The target was an HK97 gp10 family phage protein from Acinetobacter, or possibly one domain of it. Its site combined an exposed β-strand with neighbouring helices and loops, and a 63-residue minibinder met it with a pair of strands and a pair of helices. All structures and binding changes described here came from a computational model assessing predicted interfaces, and none was measured.

Target sequence: MSWKGYKPTQFALDVIEESEEHVKKIAGVGLQSVVAGSPVMDGAYRGNHRISINEEDHTFDENIKDLGGQSTIAKESAKIVRFKLGDKLYIQNNAPYAIRLENGWSDQAPNGVYSIAFMNMRNVK

Starting binder: MSEELKEKAIKKILDHIEIRRIISDKGDEDGEDYTKLIISNDLKELLKIIKDGVPLLIEFLKQ

Folding the sequences together gives this model.
Amino acid sequence: MSWKGYKPTQFALDVIEESEEHVKKIAGVGLQSVVAGSPVMDGAYRGNHRISINEEDHTFDENIKDLGGQSTIAKESAKIVRFKLGDKLYIQNNAPYAIRLENGWSDQAPNGVYSIAFMNMRNVK
Amino acid sequence: MSEELKEKAIKKILDHIEIRRIISDKGDEDGEDYTKLIISNDLKELLKIIKDGVPLLIEFLKQ
């Protein structure tokens, strides 16, 4: 039996890479979930989901609007690509009304937005 | 069988990945209401898992 070409260093690199890809998948599910689950108002809530790595993004800009959510997904998912093991990855929305939406203020999200995303992220295989 | 060792190491790493949800309950205070999801991990523990897997692979490959 031959094991040539598969060195212990390649084992470590493979474990790291595949683990990172799985965490990126979890983060992508989280981002997709919060965007898709956002109530469609003027698009400001949906446009203000932020991904950040190691430092939180506390910004909220009511003038950033994304009714369809695709621009937000594209912009924020690009940030996920840089994730490495050891990083702290944040998904957040700093809208002043975020808690009200989470408590079912909108009929479009009766069970919240981030609560549903949390559940989906924990179920990623 | 190196694939199985890799999969076991990855599973241990993923078991150490923490997902937290934080919701501010400050109510109507300006700029204080927010929702947040956090993925975090302890790099030292993850590196230990990887390090522990290498000797097992070497032993298996040497027969």

At the outset, the binder's second strand paired with target Leu89, Ile91 and Asn93, while its helices lay against the target helix carrying Phe11, Val15 and Glu18. Each step mutated the parent sequence, meaning the best design up to that point.

The first step introduced T35E/I39W/S40W, and predicted affinity worsened sharply. The model could not place the variant reliably, so there were no new contacts to read. In the parent, binder Ile39 had nestled among target Val23, Ile26, Ala27, Leu89 and Met121, Thr35 had lain against target Glu102, and Ser40 against target Lys88. Crowding by tryptophan and repulsion between glutamates were both plausible, but could not be told apart.

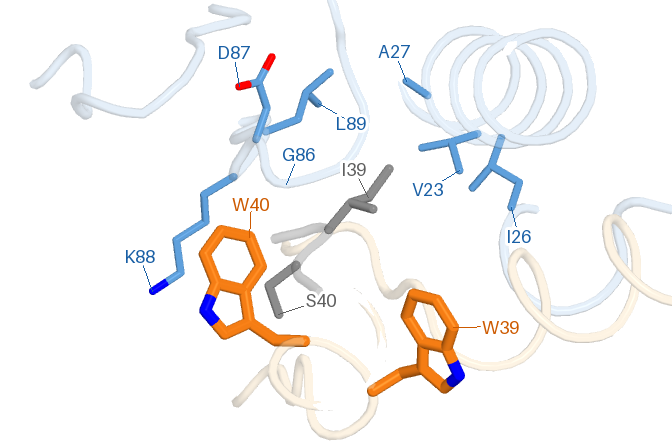
I39W and S40W laid onto the parent's pose near target Val23, Ile26, Lys88 and Leu89, with old side chains gray, new ones orange and target residues blue. Only one of the repeated predictions is pictured each time, with dashes for its possible hydrogen bonds; the text counts only contacts that most of the models share.

Relative to the parent sequence, I17Q/R21E/K36A was predicted to bind worse. Binder Gln17 still touched target Val23, and Glu21 kept a hydrogen bond to target Ser115, but it brought a negative charge close to target Glu102. Binder Ala36 gave up the lysine's salt bridge to target Glu56 and its packing on Tyr90. Both charge changes probably suited these acidic spots poorly.

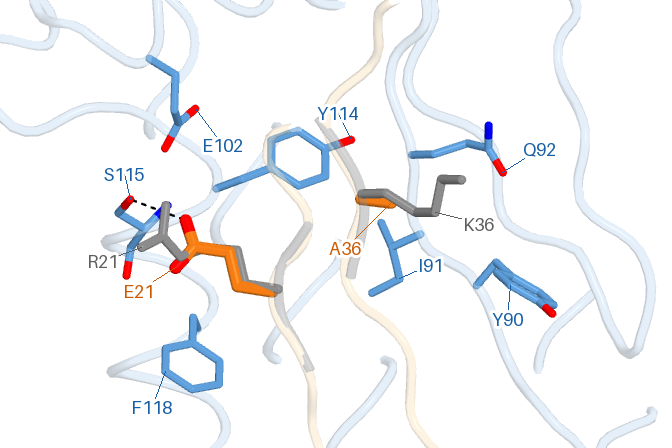
R21E and K36A with target Tyr90, Gln92, Glu102 and Ser115.

With L61I, the modelled grip on the target neither tightened nor loosened. Either side chain rested on target Trp3, suggesting that branching mattered little at this end of the binder's second helix. The parent was retained.

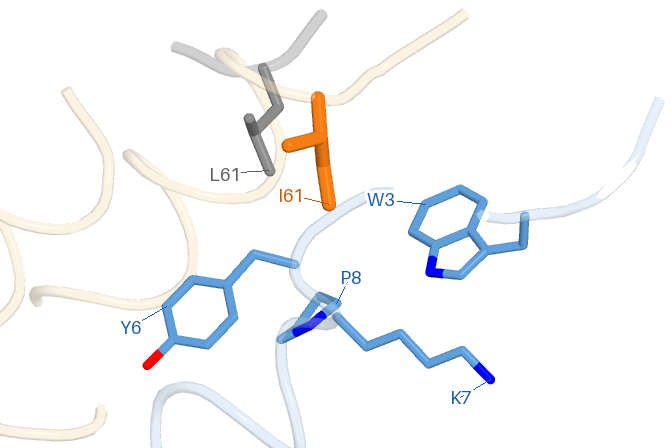
L61I beside target Trp3 and Tyr6.

Per the model, R21Y/K26E/L37I boosted affinity, and it became the parent sequence. Binder Tyr21 traded the arginine's hydrogen bond to target Ser115 for one to Glu102, and added packing on Glu102 and Tyr114 while staying against Ser115 and Phe118. A tyrosine can cover an aromatic surface and still offer a hydroxyl to a carboxylate, which may explain the fit. Binder Ile37 kept the backbone bond to target Ile91 and the packing on Tyr114, Phe118 and Met121, and also reached Ala117. Binder position 26 had no lasting contact before or after. No mutation could be credited alone.

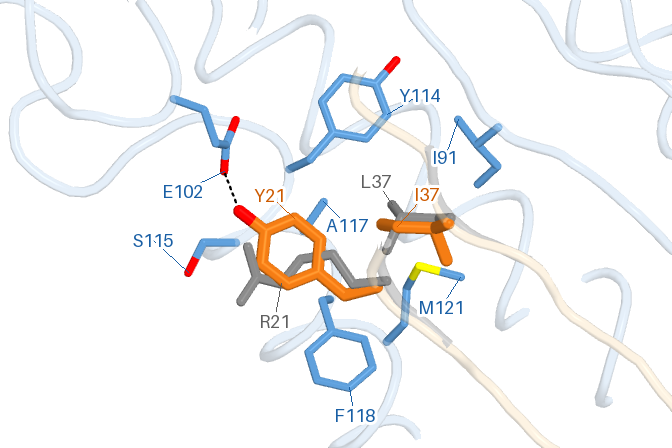
R21Y and L37I among target Glu102, Tyr114, Ala117, Phe118 and Met121.

The mutant D33N/T35F/I37E showed greatly diminished predicted binding, with no dependable pose. Binder Asp33 had touched target Ile99, and Thr35 had sat against target Ala98, Glu102 and Tyr114, where phenylalanine may have been too bulky. Glu37 would have put a charge into the hydrophobic patch that isoleucine had filled, a likely cost, though untested on its own.

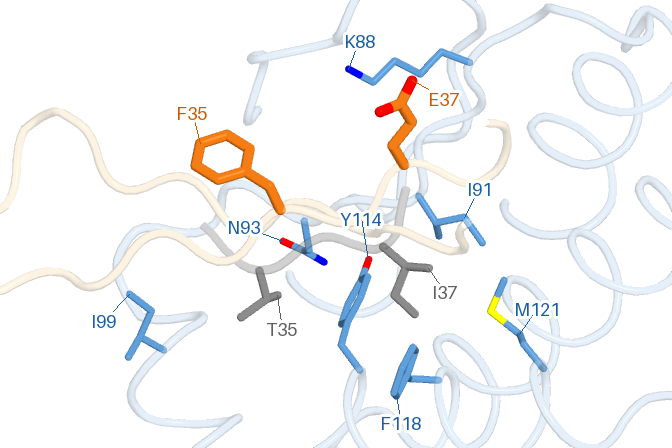
I37E and T35F laid onto the parent's pose near target Ile91, Asn93, Tyr114 and Phe118.

Next came L5V/D33Y/I39F, for which predicted affinity worsened. Binder Val5 settled on target Phe11, which leucine had only grazed, and Tyr33 stayed on target Ile99. Binder Phe39 kept its backbone bond to target Leu89 and reached Ile26, but binder Ile17, Ile19 and Ile38 lost contact with target Val23, Met121 and Lys88, respectively. The larger ring may have pushed its neighbours away.

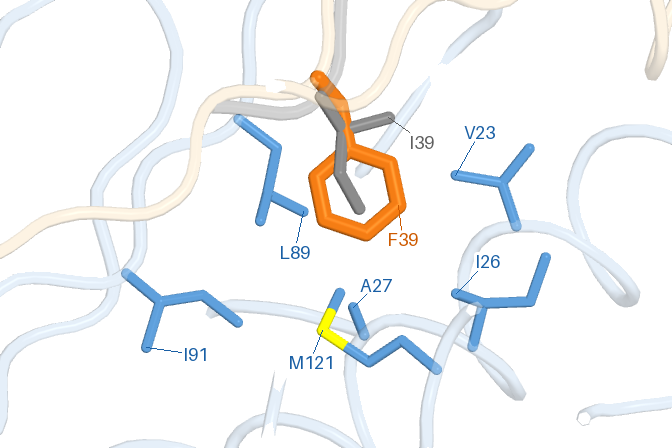
I39F amid target Val23, Ile26, Ala27, Leu89 and Met121.

Compared with the parent, L43Q was expected to bind worse. Binder Leu43 had packed on target Leu85 and Gly86, and glutamine replaced that with a hydrogen bond to the Gly86 backbone. Farther along the helix, binder Ile50 and Leu57 lost target Ala12 and Tyr6. The polar bond apparently did not repay the lost hydrophobic packing.

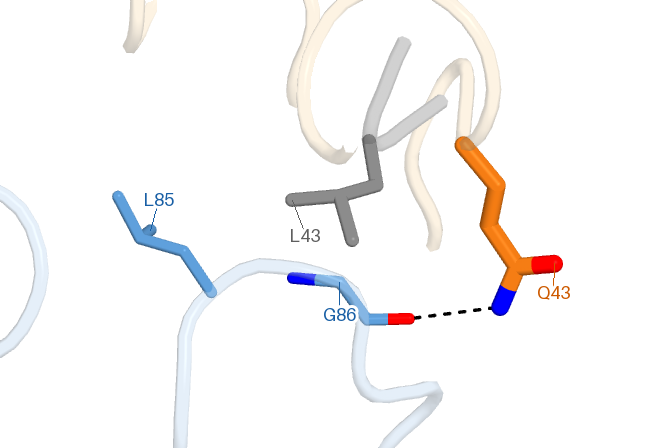
L43Q next to target Leu85 and Gly86.

The computed grip of the K6E/D30F/L43Y variant loosened. Binder Lys6 had formed a salt bridge with target Glu18. Glutamate gained a hydrogen bond to target Tyr6, but lost the bridge and sat near the like charges of target Asp14 and Glu18. Binder Tyr43 preserved the packing on target Leu85 and Gly86, and position 30 still made no stable contact, leaving the charge reversal as the likeliest cause.

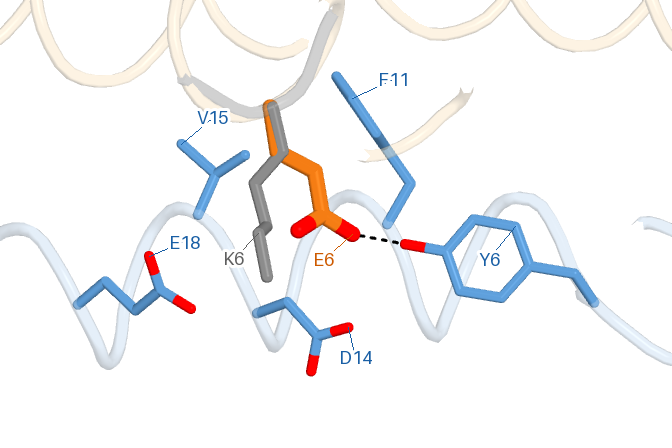
K6E with target Tyr6, Phe11, Asp14 and Glu18.

According to the model, L5K lowered affinity. Binder Lys5 packed on target Phe11 more than leucine had, while binder Leu43 slipped off target Leu85. A charged side chain may have been a poor partner for this hydrophobic spot, but the contacts gave no clear explanation.

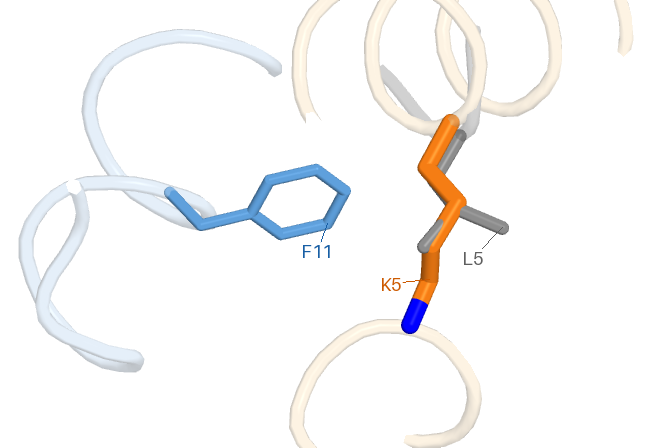
L5K beside target Phe11.

In the mutant L5F/I23Y/L46Q, predicted binding was diminished. Binder Phe5 met target Phe11, and Tyr23 kept the packing on target Ile99 and Glu102 while adding a hydrogen bond to Asn103. Binder Gln46, however, abandoned target Leu85, and binder Asp33 and Thr35 lost target Ile99 and Ala98. As with L43Q, a polar replacement beside Leu85 may have been costly.

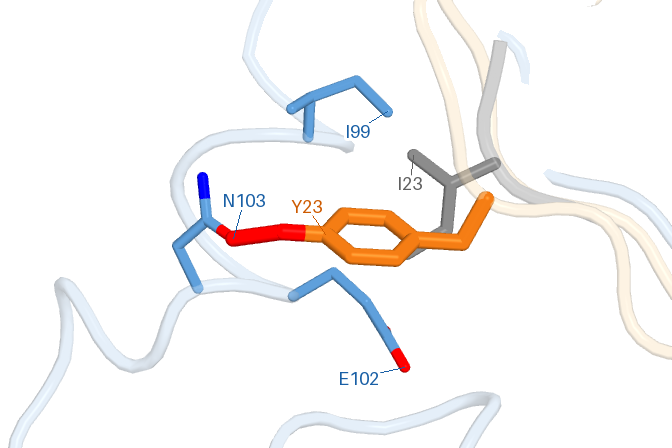
I23Y with target Ile99, Glu102 and Asn103.

For I38V/L46I/L61K, predicted affinity was roughly maintained, and the parent stayed. The shorter binder Val38 held target Tyr90 but no longer reached Lys88, and Ile46 took over the leucine's contact with target Leu85. Binder Lys61 found no regular partner, though leucine there had by now only brushed target Trp3 and Tyr6. Conservative hydrophobic swaps seemed tolerable at binder positions 38 and 46.

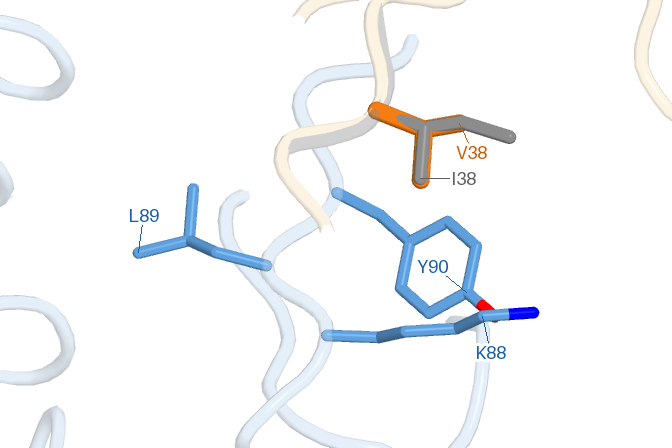
I38V against target Lys88, Leu89 and Tyr90.

Set against the parent sequence, L14W/K36Q/I50L was predicted to bind worse. Binder Trp14 spread from target His22 onto Val23 and Ile26, while binder Ile17 lost target Val23. Binder Gln36 hydrogen-bonded to target Glu56 and Gln92 but could not form the salt bridge. Binder Leu50 hardly reached the target, whereas isoleucine had packed on its Ala12, Val15 and Ile16. Any of these losses could have contributed.

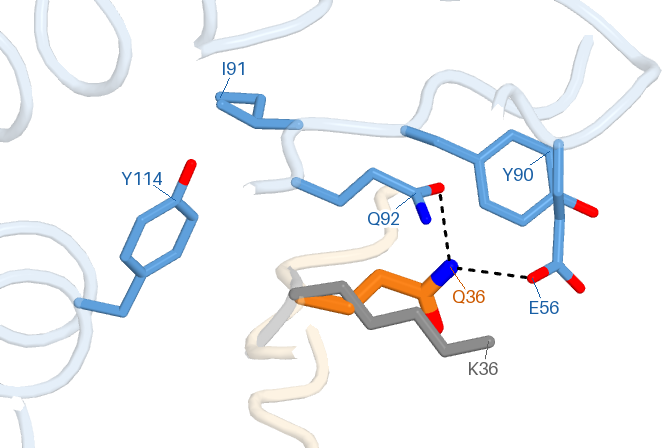
K36Q with target Glu56, Tyr90 and Gln92.

The predicted hold of L14I/V54A/L61S was about the same, so the parent remained. Binder Ile14 stayed on target His22, Ala54 packed on target Phe11, and Ser61 hydrogen-bonded to the backbone of target Ser2. Binder Lys6 and Leu57 meanwhile lost their packing on target Phe11, so gains and losses may have cancelled.

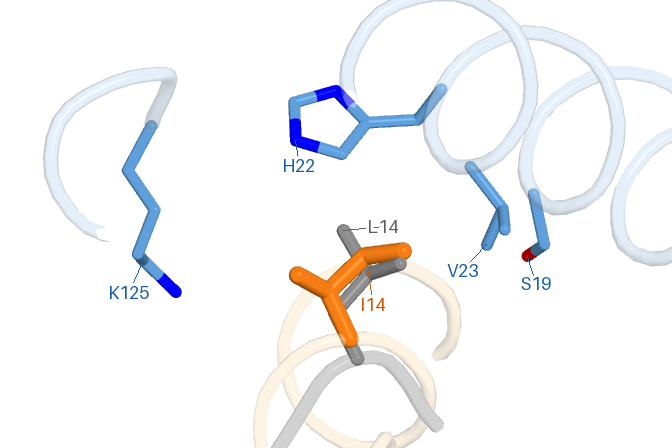
L14I near target Ser19, His22 and Val23.

By the model's estimate, L5I/T35I/L61Q raised affinity, and it became the parent sequence. Binder Ile5 packed on target Phe11, although valine, lysine and phenylalanine had done so in unsuccessful variants. Binder Ile35 lay against target Ile99, Glu102 and Tyr114, offering a more hydrophobic surface of similar shape to threonine, but the backbone bond to target Asn93 was lost. Binder Gln61 turned a marginal contact into packing on target Tyr6 and a hydrogen bond to its backbone. The gain could not be divided among the three.

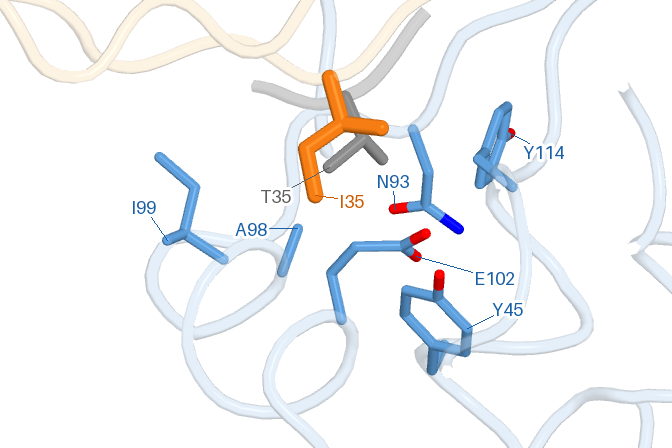
T35I among target Asn93, Ala98, Ile99, Glu102 and Tyr114.

The mutant I5G/K36R/L46F had weaker predicted binding. Binder Arg36 kept the salt bridge to target Glu56 and added a hydrogen bond to Gln92, and Phe46 remained on target Leu85. Binder Gly5 scarcely touched target Phe11, which binder Lys6 also lost. Glycine removes a side chain and tends to destabilize helices, making it a reasonable suspect.

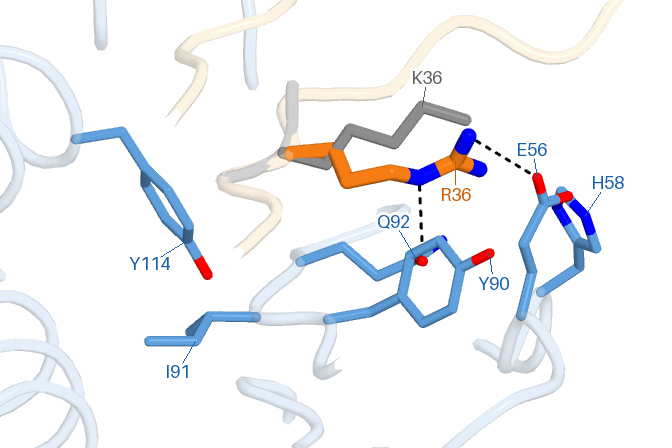
K36R with target Glu56, Tyr90 and Gln92.

With I23N/D33L/Q61I, computed affinity worsened, and the binder shifted on the target. Binder Asn23 exchanged packing on target Ile99 for a hydrogen bond to Asn103, and Leu33 moved from target Ile99 to Ala98, Glu102 and Tyr114. Binder Ile35 now paired with target Ile91, suggesting a slipped strand register, and the salt bridge from binder Lys36 to target Glu56 broke. Binder Ile61 also lost the glutamine's hold on target Tyr6.

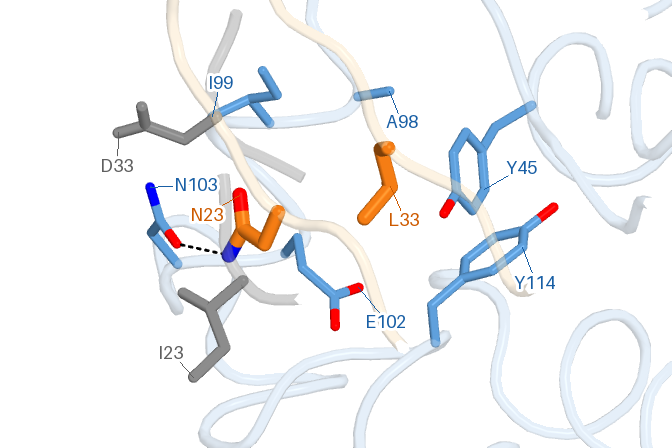
D33L and I23N near target Ala98, Ile99, Glu102 and Asn103, with the old binder laid onto the new pose.

Relative to the parent sequence, G53F was predicted to bind better, and it was kept. Binder Gly53 had barely reached target Phe11, whereas phenylalanine packed against it, although binder Val54 lost that contact and Ile13 lost target Ser19. This mutation stood alone, so the gain was its own. It probably came from covering an aromatic ring, perhaps helped by removing a glycine from the helix.

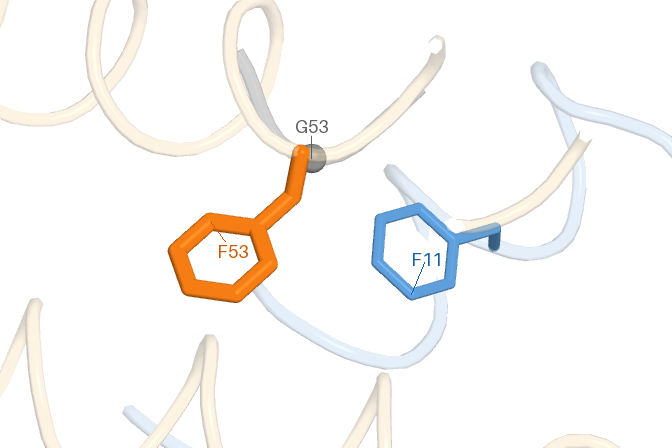
G53F against target Phe11.

That variant was the best of the run. It carried L5I/R21Y/K26E/T35I/L37I/G53F/L61Q, had a confidently modelled interface, and was predicted to bind far better than the starting design.

Final binder: MSEEIKEKAIKKILDHIEIRYIISDEGDEDGEDYIKIIISNDLKELLKIIKDFVPLLIEFQKQ

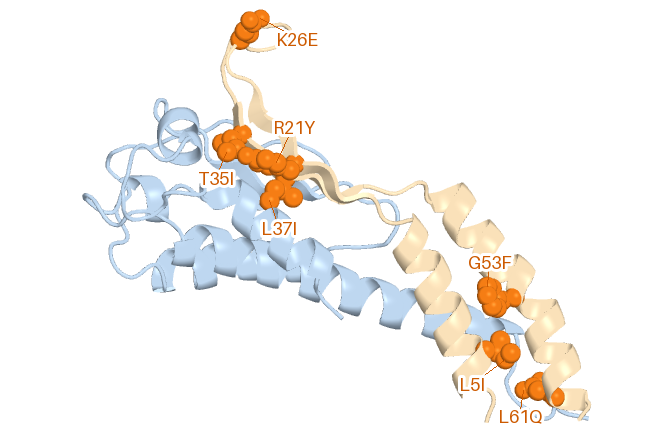
The whole final complex, with the target pale blue, the binder pale orange and side chains that differ from the start as orange spheres.

Overall, the predictions favored a binder strand paired with target Leu89 and Ile91, with branched hydrophobic side chains at binder positions 35, 37 and 39. Beside it, they favored a tyrosine at 21 spanning target Glu102, Tyr114 and Phe118. Lysines at binder positions 6 and 36 complemented target Glu18 and Glu56. Along the binder's helices, the preferred set was hydrophobic residues at 43 and 46 against target Leu85, isoleucine at 50, and isoleucine at 5 with phenylalanine at 53 around target Phe11. Binder position 61 tolerated variety, with glutamine reaching the backbone of target Tyr6.

The predictions argued against acidic side chains facing target Glu18 or Glu102, a charge at binder position 5 or 37, aromatic bulk at 35 or 39, and giving up hydrophobic packing for a hydrogen bond. Only G53F, L43Q, L5K and L61I were tested singly, so the other preferences remained inferences from grouped mutations.